# Fitting a helical minibinder to the Rubisco small subunit

This site poses a problem of mixed chemistry: aromatic and aliphatic side chains that favor burial lie among acids and amides that need water or hydrogen-bond partners. A binder has to cover the former without stranding the latter. The target is the small subunit of ribulose bisphosphate carboxylase (Rubisco) from Pseudomonadota, and the binder is a 68-residue helical miniprotein.

Target sequence: MLDIQDYPGPAPKRFEALSYLPQLSDDEIRKQIAYCAEQGWDCVIEHTEPENANTDYWYMWKLPLFGQRDVDAILAEAELCARQHPEHHVRISANDRYRQVTAFSLVVRRAA

Starting binder: NDEIEGELRILLRYYLKIKYRKRPSKRRVENLIRLFREYLSRRGVSDRQRRIARKALRDLERILRRFQ

Folding the sequences together gives this model.
Amino acid sequence: MLDIQDYPGPAPKRFEALSYLPQLSDDEIRKQIAYCAEQGWDCVIEHTEPENANTDYWYMWKLPLFGQRDVDAILAEAELCARQHPEHHVRISANDRYRQVTAFSLVVRRAA
Amino acid sequence: NDEIEGELRILLRYYLKIKYRKRPSKRRVENLIRLFREYLSRRGVSDRQRRIARKALRDLERILRRFQ
């Protein structure tokens, strides 16, 4: 039977490059999330203290939005996360289920 | 099904980040415990998936006790 040890380790570092981009406009963010949905990637809403933003050590907001392709639904969850944690950055990570990697990451709200 | 299995795989990635960290934060351990409990409350979780999730949850609970 499958055990925990049969699962892949931590996600690759590729997504960290997107964390350094300037704050995108709302329209640009929507285009990026739409692209993730188009690729069939599964989004996770994450948040953390600004001092931990350059790490891979973010809180998971809720269970993954697996199979969610509605950009408005994804962004609504990110907004809820931001409202509950105004002191944290909020990012959306998109996971490629077939390659088992985090293919995309974008901070969509910076801490107030 | 694929959704339930996919959620478990992602949860386990976050669990492994905690497991391999020298000094995991209490708040992050608590957050992940909550999510594994939410996962286990889902309808349609198989016996295999439940066993794996419960094993990770018990390990996280053991880790949390170190903060007493």
């Amino acid at each position: 039977m499958l055990d925990i040890q049969d699962y892949p380790g931590p996600a690759p570092k590729r997504f960290e490059a997107l964390s350094y981009l300037p704050q995108l406009s709302d329209d640009e963010i929507r285009k990026q999330i739409a692209y993730c949905a188009e690729q069939g990637w599964d989004c996770v809403i994450e948040h953390t203290e600004p001092e931990n933003a350059n790490t891979d050590y973010w809180y998971m907001w809720k269970l993954p939005l697996f199979g969610q392709r509605d950009v408005d639904a994804i962004l609504a969850e990110a907004e809820l996360c931001a409202r509950q944690h105004p002191e944290h950055h909020v990012r959306i990570s998109a996971n490629d289920r077939y390659r088992q990697v985090t293919a995309f990451s974008l901070v969509v709200r910076r801490a107030a | 099904n694929d959704e339930i299995e996919g959620e478990l795989r992602i949860l386990l990635r976050y669990y492994l980040k905690i497991k391999y960290r020298k000094r995991p934060s209490k708040r992050r351990v608590e957050n992940l415990i909550r999510l594994f409990r939410e996962y286990l409350s889902r309808r349609g979780v198989s016996d295999r998936q439940r066993r794996i999730a419960r094993k990770a949850l018990r390990d996280l609970e053991r880790i949390l006790r170190r903060f007493q």

Every structure and every statement about binding here comes from computational prediction, not measurement. Each variant mutates the best design so far and is compared with it.

## 1. Position 7

Q: What does E7→Q do in the binder's first helix?

A: Predicted affinity increases, and Q7 is carried forward. The glutamate rests against target P64; glutamine keeps that contact, reaches target L63 and hydrogen-bonds to the P64 backbone. An amide can donate to a backbone carbonyl where a carboxylate cannot, which plausibly explains the gain. Binder R28 also adds a hydrogen bond to target Y59.

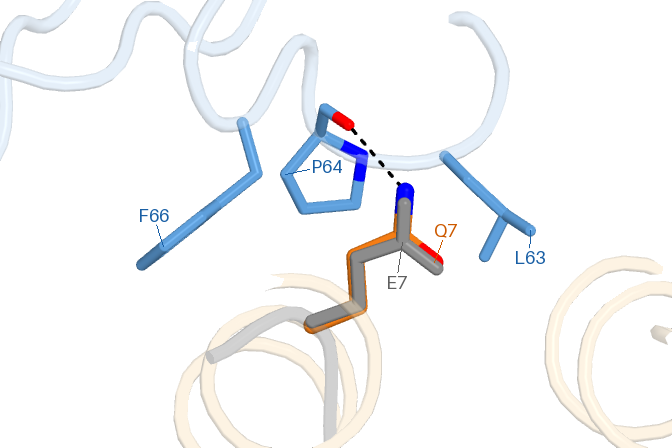
E7→Q beside target L63, P64 and F66, with the old side chain gray, the new one orange and target residues blue. Dashes in these pictures mark polar contacts in a single prediction; the text counts only contacts that most of the models share.

## 2. Positions 2 and 27

Q: How does D2→W + R27→L, in helices 1 and 2, compare?

A: It scores about level and is not kept. Binder position 2 only grazes the target with either side chain. L27 preserves the arginine's contact with target Y59 but loses its salt bridge to target E49, suggesting that this ion pair contributes little.

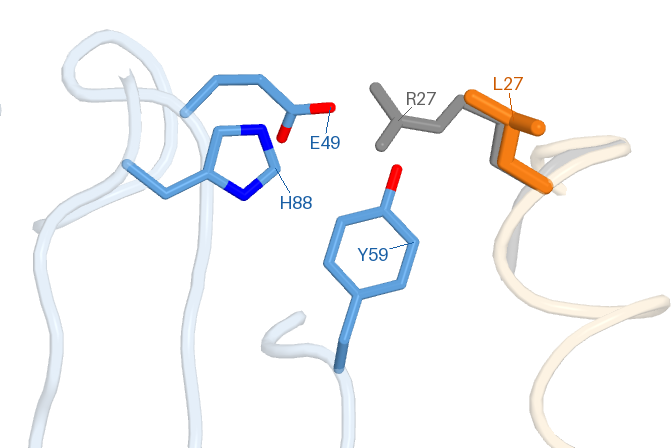
R27→L with target E49, Y59 and H88.

## 3. Positions 14 and 28

Q: What follows from Y14→M + R28→L, in helices 1 and 2?

A: The calculation strongly disfavors it. Binder Y14 hydrogen-bonds to target E46 and lies against M60; methionine does neither. L28 still touches target Y57 and Y59, but lacks the arginine's salt bridge to E49 and hydrogen bonds to T48, Y59 and the Y57 backbone. Lost polar pairing is a likely cause, though the cost cannot be divided between the mutations.

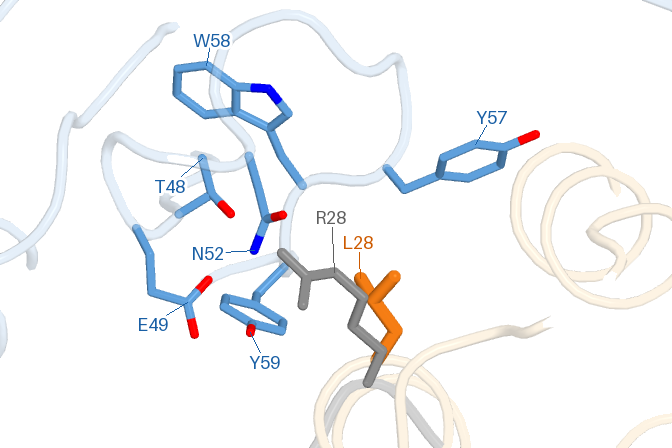
R28→L among target T48, E49, Y57 and Y59.

## 4. Position 38

Q: What is the effect of E38→L in helix 2?

A: It is predicted to be neutral, so E38 stays. Both side chains lean on target L63. The glutamate's methylene groups may already supply what nonpolar contact is useful here.

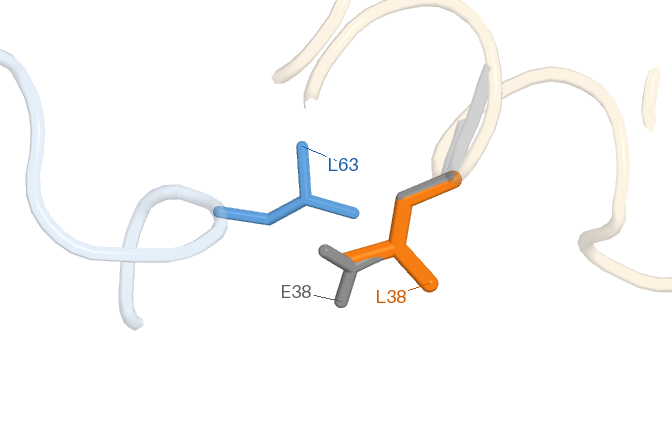
E38→L next to target L63.

## 5. Positions 5 and 16

Q: Does E5→S + L16→E, both in helix 1, change the prediction?

A: Predicted affinity holds about steady, and the pair is set aside. Serine loses the glutamate's hydrogen bond to target Y7, while E16 gives up the leucine's faint contact with target Y7, P8 and G9. Binder R9 and L12 also leave that tyrosine, so it appears to be a dispensable partner.

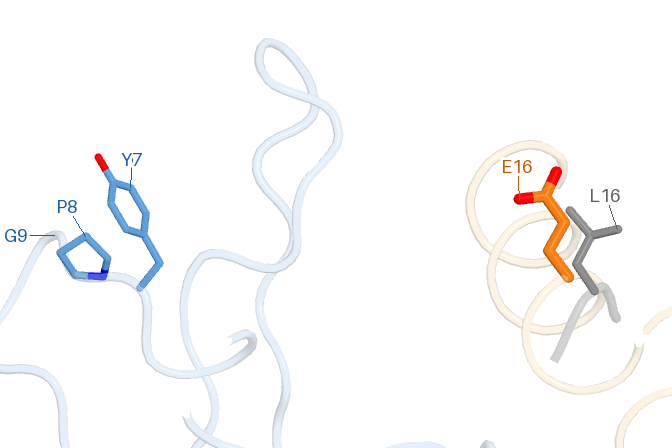
L16→E near target Y7, P8 and G9.

## 6. Positions 18 and 42

Q: How does the binder fare with I18→K in helix 1 + R42→E in a loop?

A: It scores far below the best design so far, and the model cannot place it reliably. Binder I18 normally sits against target Y57, whereas R42 only brushes target L63. A charge replacing the nonpolar partner of Y57 is a reasonable suspect, but the charge reversal at 42 may also matter.

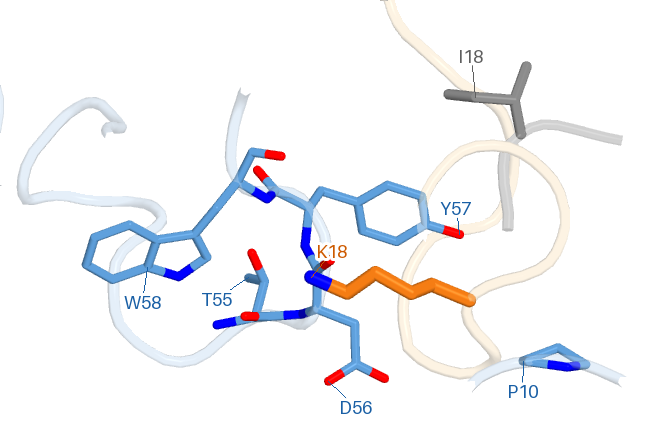
I18→K near target D56, Y57 and W58, with the variant laid onto the earlier design's pose.

## 7. Positions 18 and 35

Q: And I18→W + L35→A, in helices 1 and 2?

A: The calculation shows no real preference, and neither is adopted. Tryptophan maintains the contact with target Y57, so a large nonpolar group seems acceptable there. Alanine largely withdraws from target M60, K62 and L63, which the leucine covers, while binder E38 picks up K62. A gain and a loss could be cancelling.

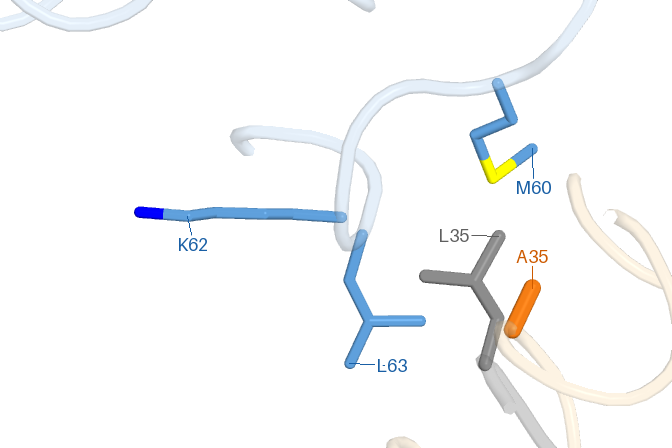
L35→A facing target M60, K62 and L63.

## 8. Position 39

Q: What happens with Y39→M in helix 2?

A: It is expected neither to help nor to hurt, and Y39 remains. Methionine takes over the tyrosine's contact with target L63, which suggests that nonpolar bulk suffices without a ring or hydroxyl.

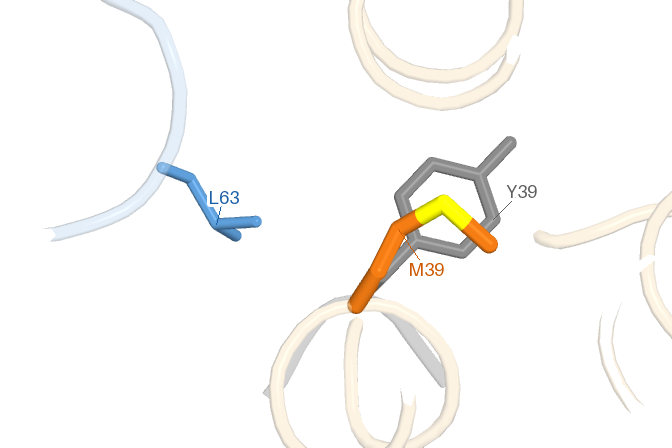
Y39→M beside target L63.

## 9. Position 48

Q: What does R48→P do in helix 3?

A: Predicted affinity is essentially unchanged, and the arginine is retained. It touches target M1 and hydrogen-bonds to the L2 backbone, and proline does neither. The target's extreme N-terminus therefore seems to offer little.

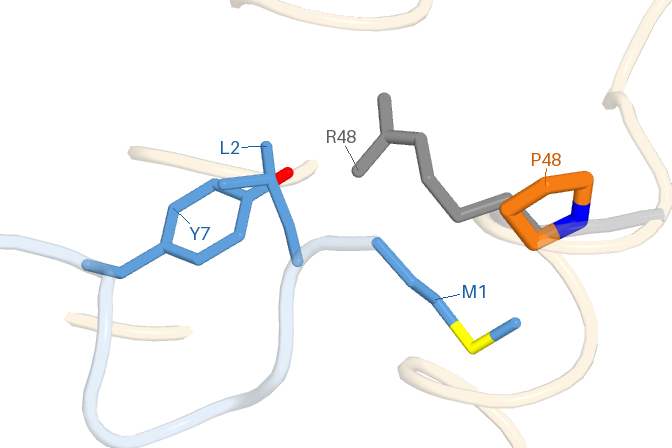
R48→P near target M1, L2 and Y7.

## 10. Positions 9 and 55

Q: Where does R9→Y + K55→R, in helices 1 and 3, leave the design?

A: Predicted affinity decreases sharply. Binder position 9 moves from target Y7 to Q100, and R55 loses the lysine's contact with target I4. Binder E5 and L12 also release target Y7. Since variant 5 sheds Y7 at no evident cost, these losses explain the drop poorly; an awkward fit of the new ring is one possibility.

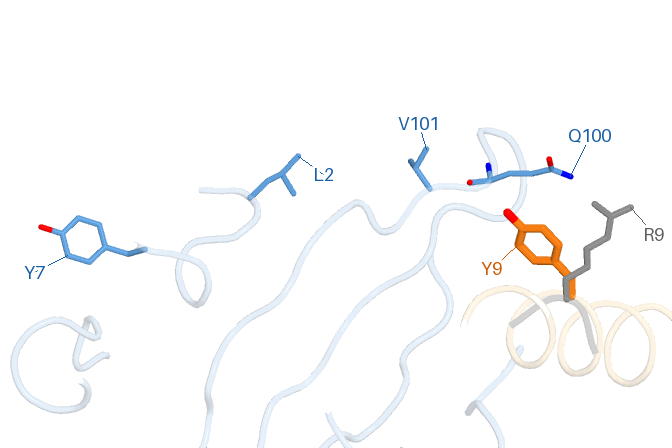
R9→Y with target Y7, Q100 and V101.

## 11. Positions 11 and 21

Q: What comes of L11→F in helix 1 + R21→Q in the following loop?

A: The pair is predicted to be highly deleterious, with no trustworthy binding mode. In the parent, binder L11 nestles against target M60 and L63, and R21 lies along target Y57. A rigid phenyl ring may overcrowd the leucine's place, although neither mutation is tested alone.

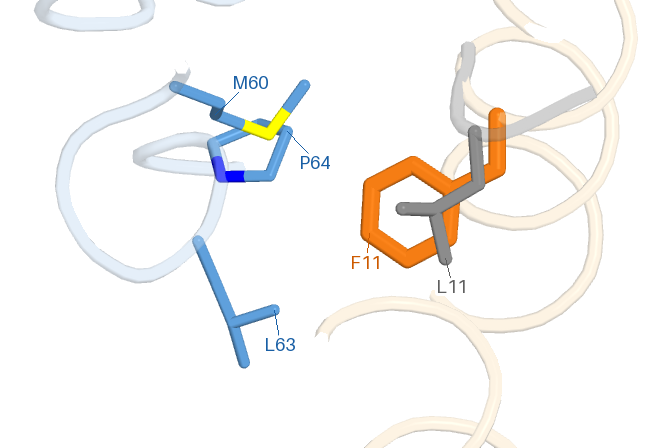
L11→F against target M60, L63 and P64.

## 12. Positions 9 and 22

Q: How is R9→N in helix 1 + K22→G in the following loop judged?

A: It scores above the best design so far, and both mutations are carried forward. Asparagine leaves target Y7 and merely skims Q100; position 22 has no persistent contact before or after. The binder shifts, bringing its Y14 against target Y57 and its R28 into a hydrogen bond with target T55. A smaller residue at 9 or a more flexible loop might permit this reseating.

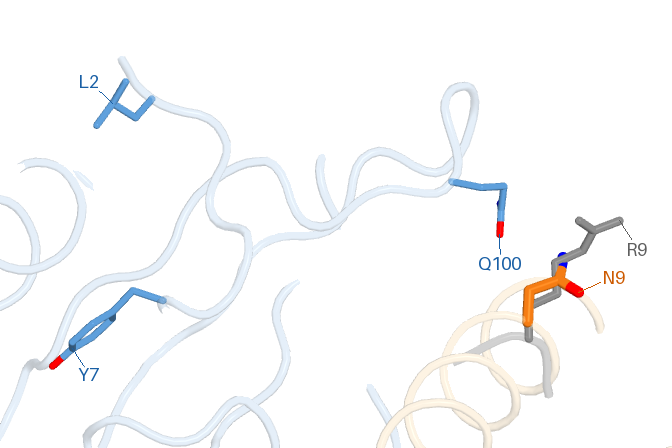
R9→N with target L2, Y7 and Q100.

## 13. Positions 2 and 18

Q: What about D2→S + I18→V, both in helix 1?

A: This pair is expected to hurt. Serine, like aspartate, hardly reaches target F66, and valine, like isoleucine, touches target Y57. The contacts offer no clear explanation, though the smaller valine may cover the ring less well.

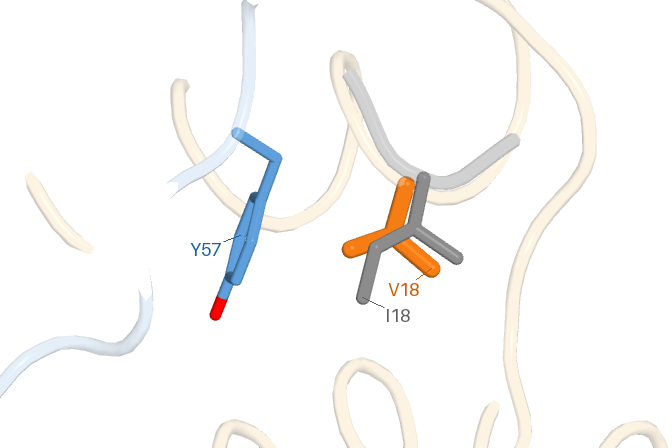
I18→V beside target Y57.

## 14. Positions 2 and 31

Q: How does D2→V + N31→L, in helices 1 and 2, turn out?

A: It is heavily disfavored by the calculation, which finds no dependable pose. Binder N31 hydrogen-bonds to target Y57 and the M60 backbone while resting on Y59. Leucine is similar in size, but its side chain cannot hydrogen-bond. That makes it a likelier cause than the peripheral valine, without proving it.

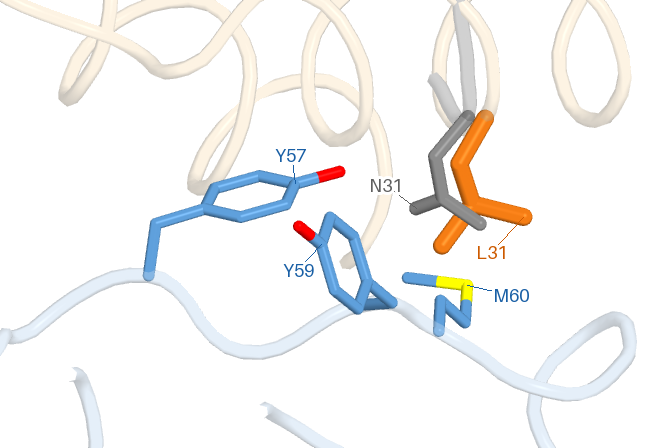
N31→L near target Y57, Y59 and M60, with the variant laid onto the earlier design's pose.

## 15. Positions 31 and 38

Q: What does N31→H + E38→N do in helix 2?

A: Predicted affinity decreases. Histidine preserves the asparagine's hydrogen bonds and adds contact with target M60, but the shorter N38 no longer reaches target L63. Binder Q7 also abandons target L63 and P64 for F66. Loosening around L63 may be the cost, and either mutation could cause it.

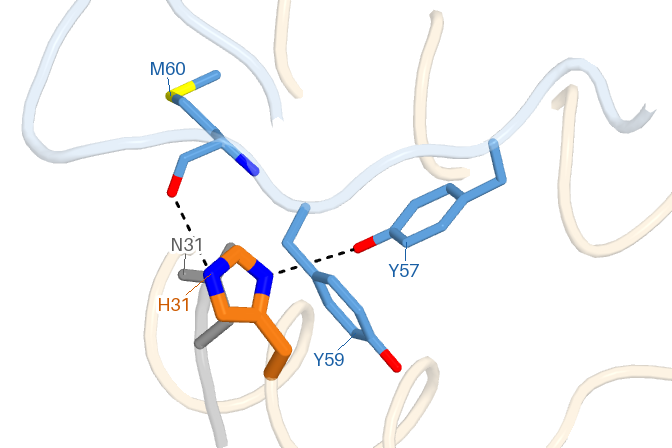
N31→H with target Y57, Y59 and M60.

## 16. Position 27

Q: What does the charge reversal R27→E do in helix 2?

A: It is predicted to be neutral and is not kept. The salt bridge to target E49 disappears, while contact with target Y59 survives. Arginine, leucine and glutamate all touch that ring, so charge seems to matter little here.

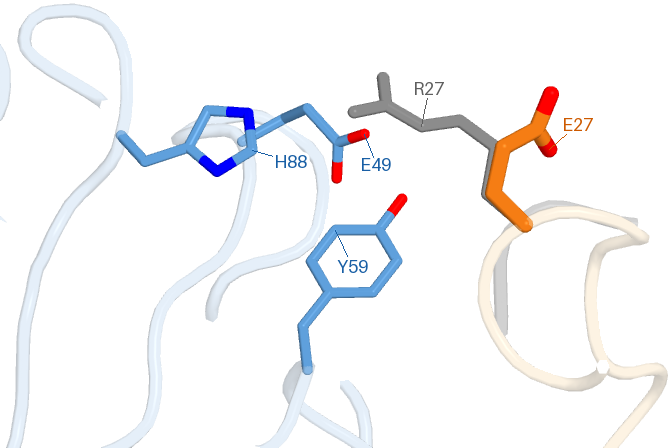
R27→E with target E49, Y59 and H88.

## 17. Positions 28 and 35

Q: How does R28→Q + L35→I, both in helix 2, compare?

A: The calculation favors it, and both are carried forward. Glutamine trades the arginine's hydrogen bond to target T55 for one to the Y57 backbone, staying against Y57 and Y59. Isoleucine keeps target M60 and K62 but releases L63, and binder L11 gains target P64. The fit may be snugger, but neither mutation can be credited alone.

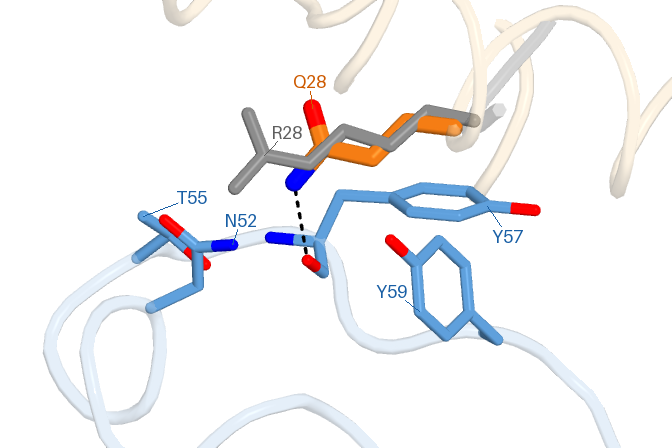
R28→Q among target N52, T55, Y57 and Y59.

## 18. Positions 13 and 28

Q: What results from R13→K + Q28→Y, in helices 1 and 2?

A: The variant scores about the same, so R13 and Q28 stay. Binder R13 hydrogen-bonds to target N95, T102 and the Q100 backbone; lysine keeps only N95. Y28 loses the glutamine's backbone hydrogen bond but spreads across target Y57, W58 and Y59, and binder G22 and P24 engage Y57. These additions may offset the losses.

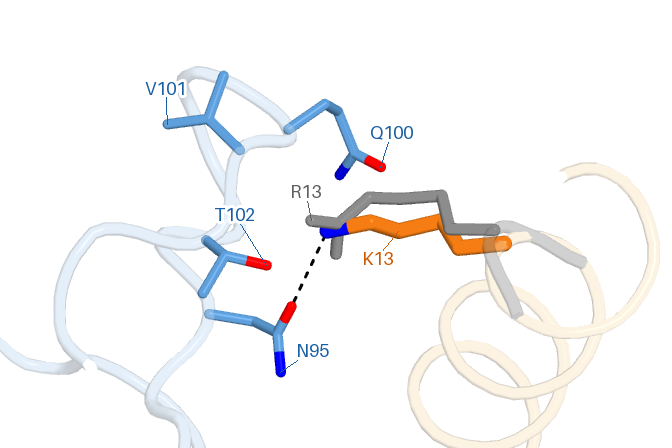
R13→K with target N95, Q100, V101 and T102.

## 19. Positions 6 and 18

Q: What is the effect of G6→N + I18→D, both in helix 1?

A: It is expected to hurt badly. Glycine scarcely contacts target F66, whereas asparagine hydrogen-bonds to the target R97 backbone. D18 leaves target Y57 for M60 and its backbone, the binder shifts, and its Q7 loses the hydrogen bond to target P64. The new polar contacts apparently fail to compensate. As in variant 6, a charge at 18 is suspect, but is not tested alone.

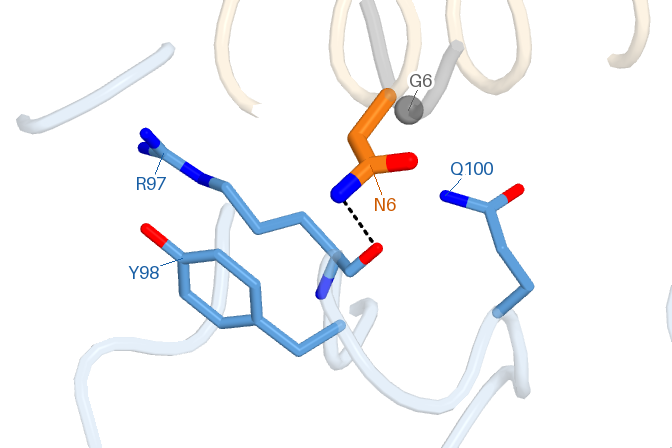
G6→N near target R97, Y98 and Q100, with the old binder laid onto the new pose.

## What this target wants

The overall best is variant 17, carrying E7→Q + R9→N + K22→G + R28→Q + L35→I. It scores far above the starting binder, and its predicted interface is confident.

Final binder: NDEIEGQLNILLRYYLKIKYRGRPSKRQVENLIRIFREYLSRRGVSDRQRRIARKALRDLERILRRFQ

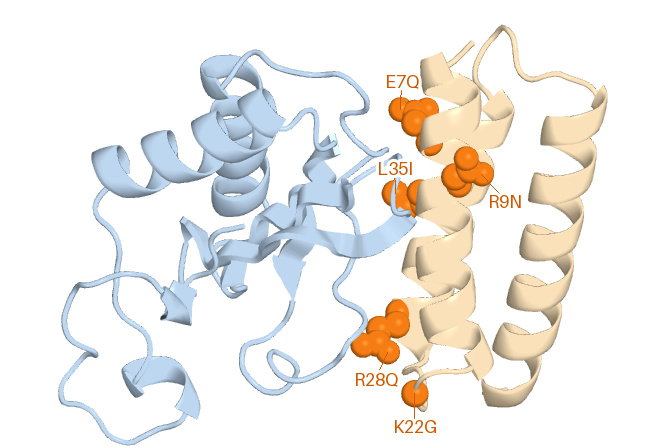
The final complex, with the target pale blue, the binder pale orange and side chains that differ from the start as orange spheres.

The predictions favor a binder centered on the target loop from Y57 to P64. Nonpolar cover comes from binder I10 at target P64, L11 at M60, L63 and P64, I18 at Y57, and I35 at M60 and K62. At 18, isoleucine or a larger nonpolar residue appears suitable. Binder 38 and 39 seem to need only enough reach to touch target L63.

Around this cover, the predictions favor uncharged hydrogen-bonding groups: binder Q7 to the target P64 backbone, Y14 to E46, Q28 to the Y57 backbone, and N31 to Y57 and the M60 backbone. Only Q7 shows its predicted benefit in isolation. Binder R13 ties in the target strands at N95 and T102, although lysine is tolerated alongside Y28. Small N9 and flexible G22 are favored together.

Little is predicted to depend on the charge at binder 27 or on gripping the target's N-terminal segment. The changes to avoid, all inferred from paired mutations, are a charge at binder 18, aromatic bulk at 9 or 11, and loss of hydrogen bonding at 14 or 31.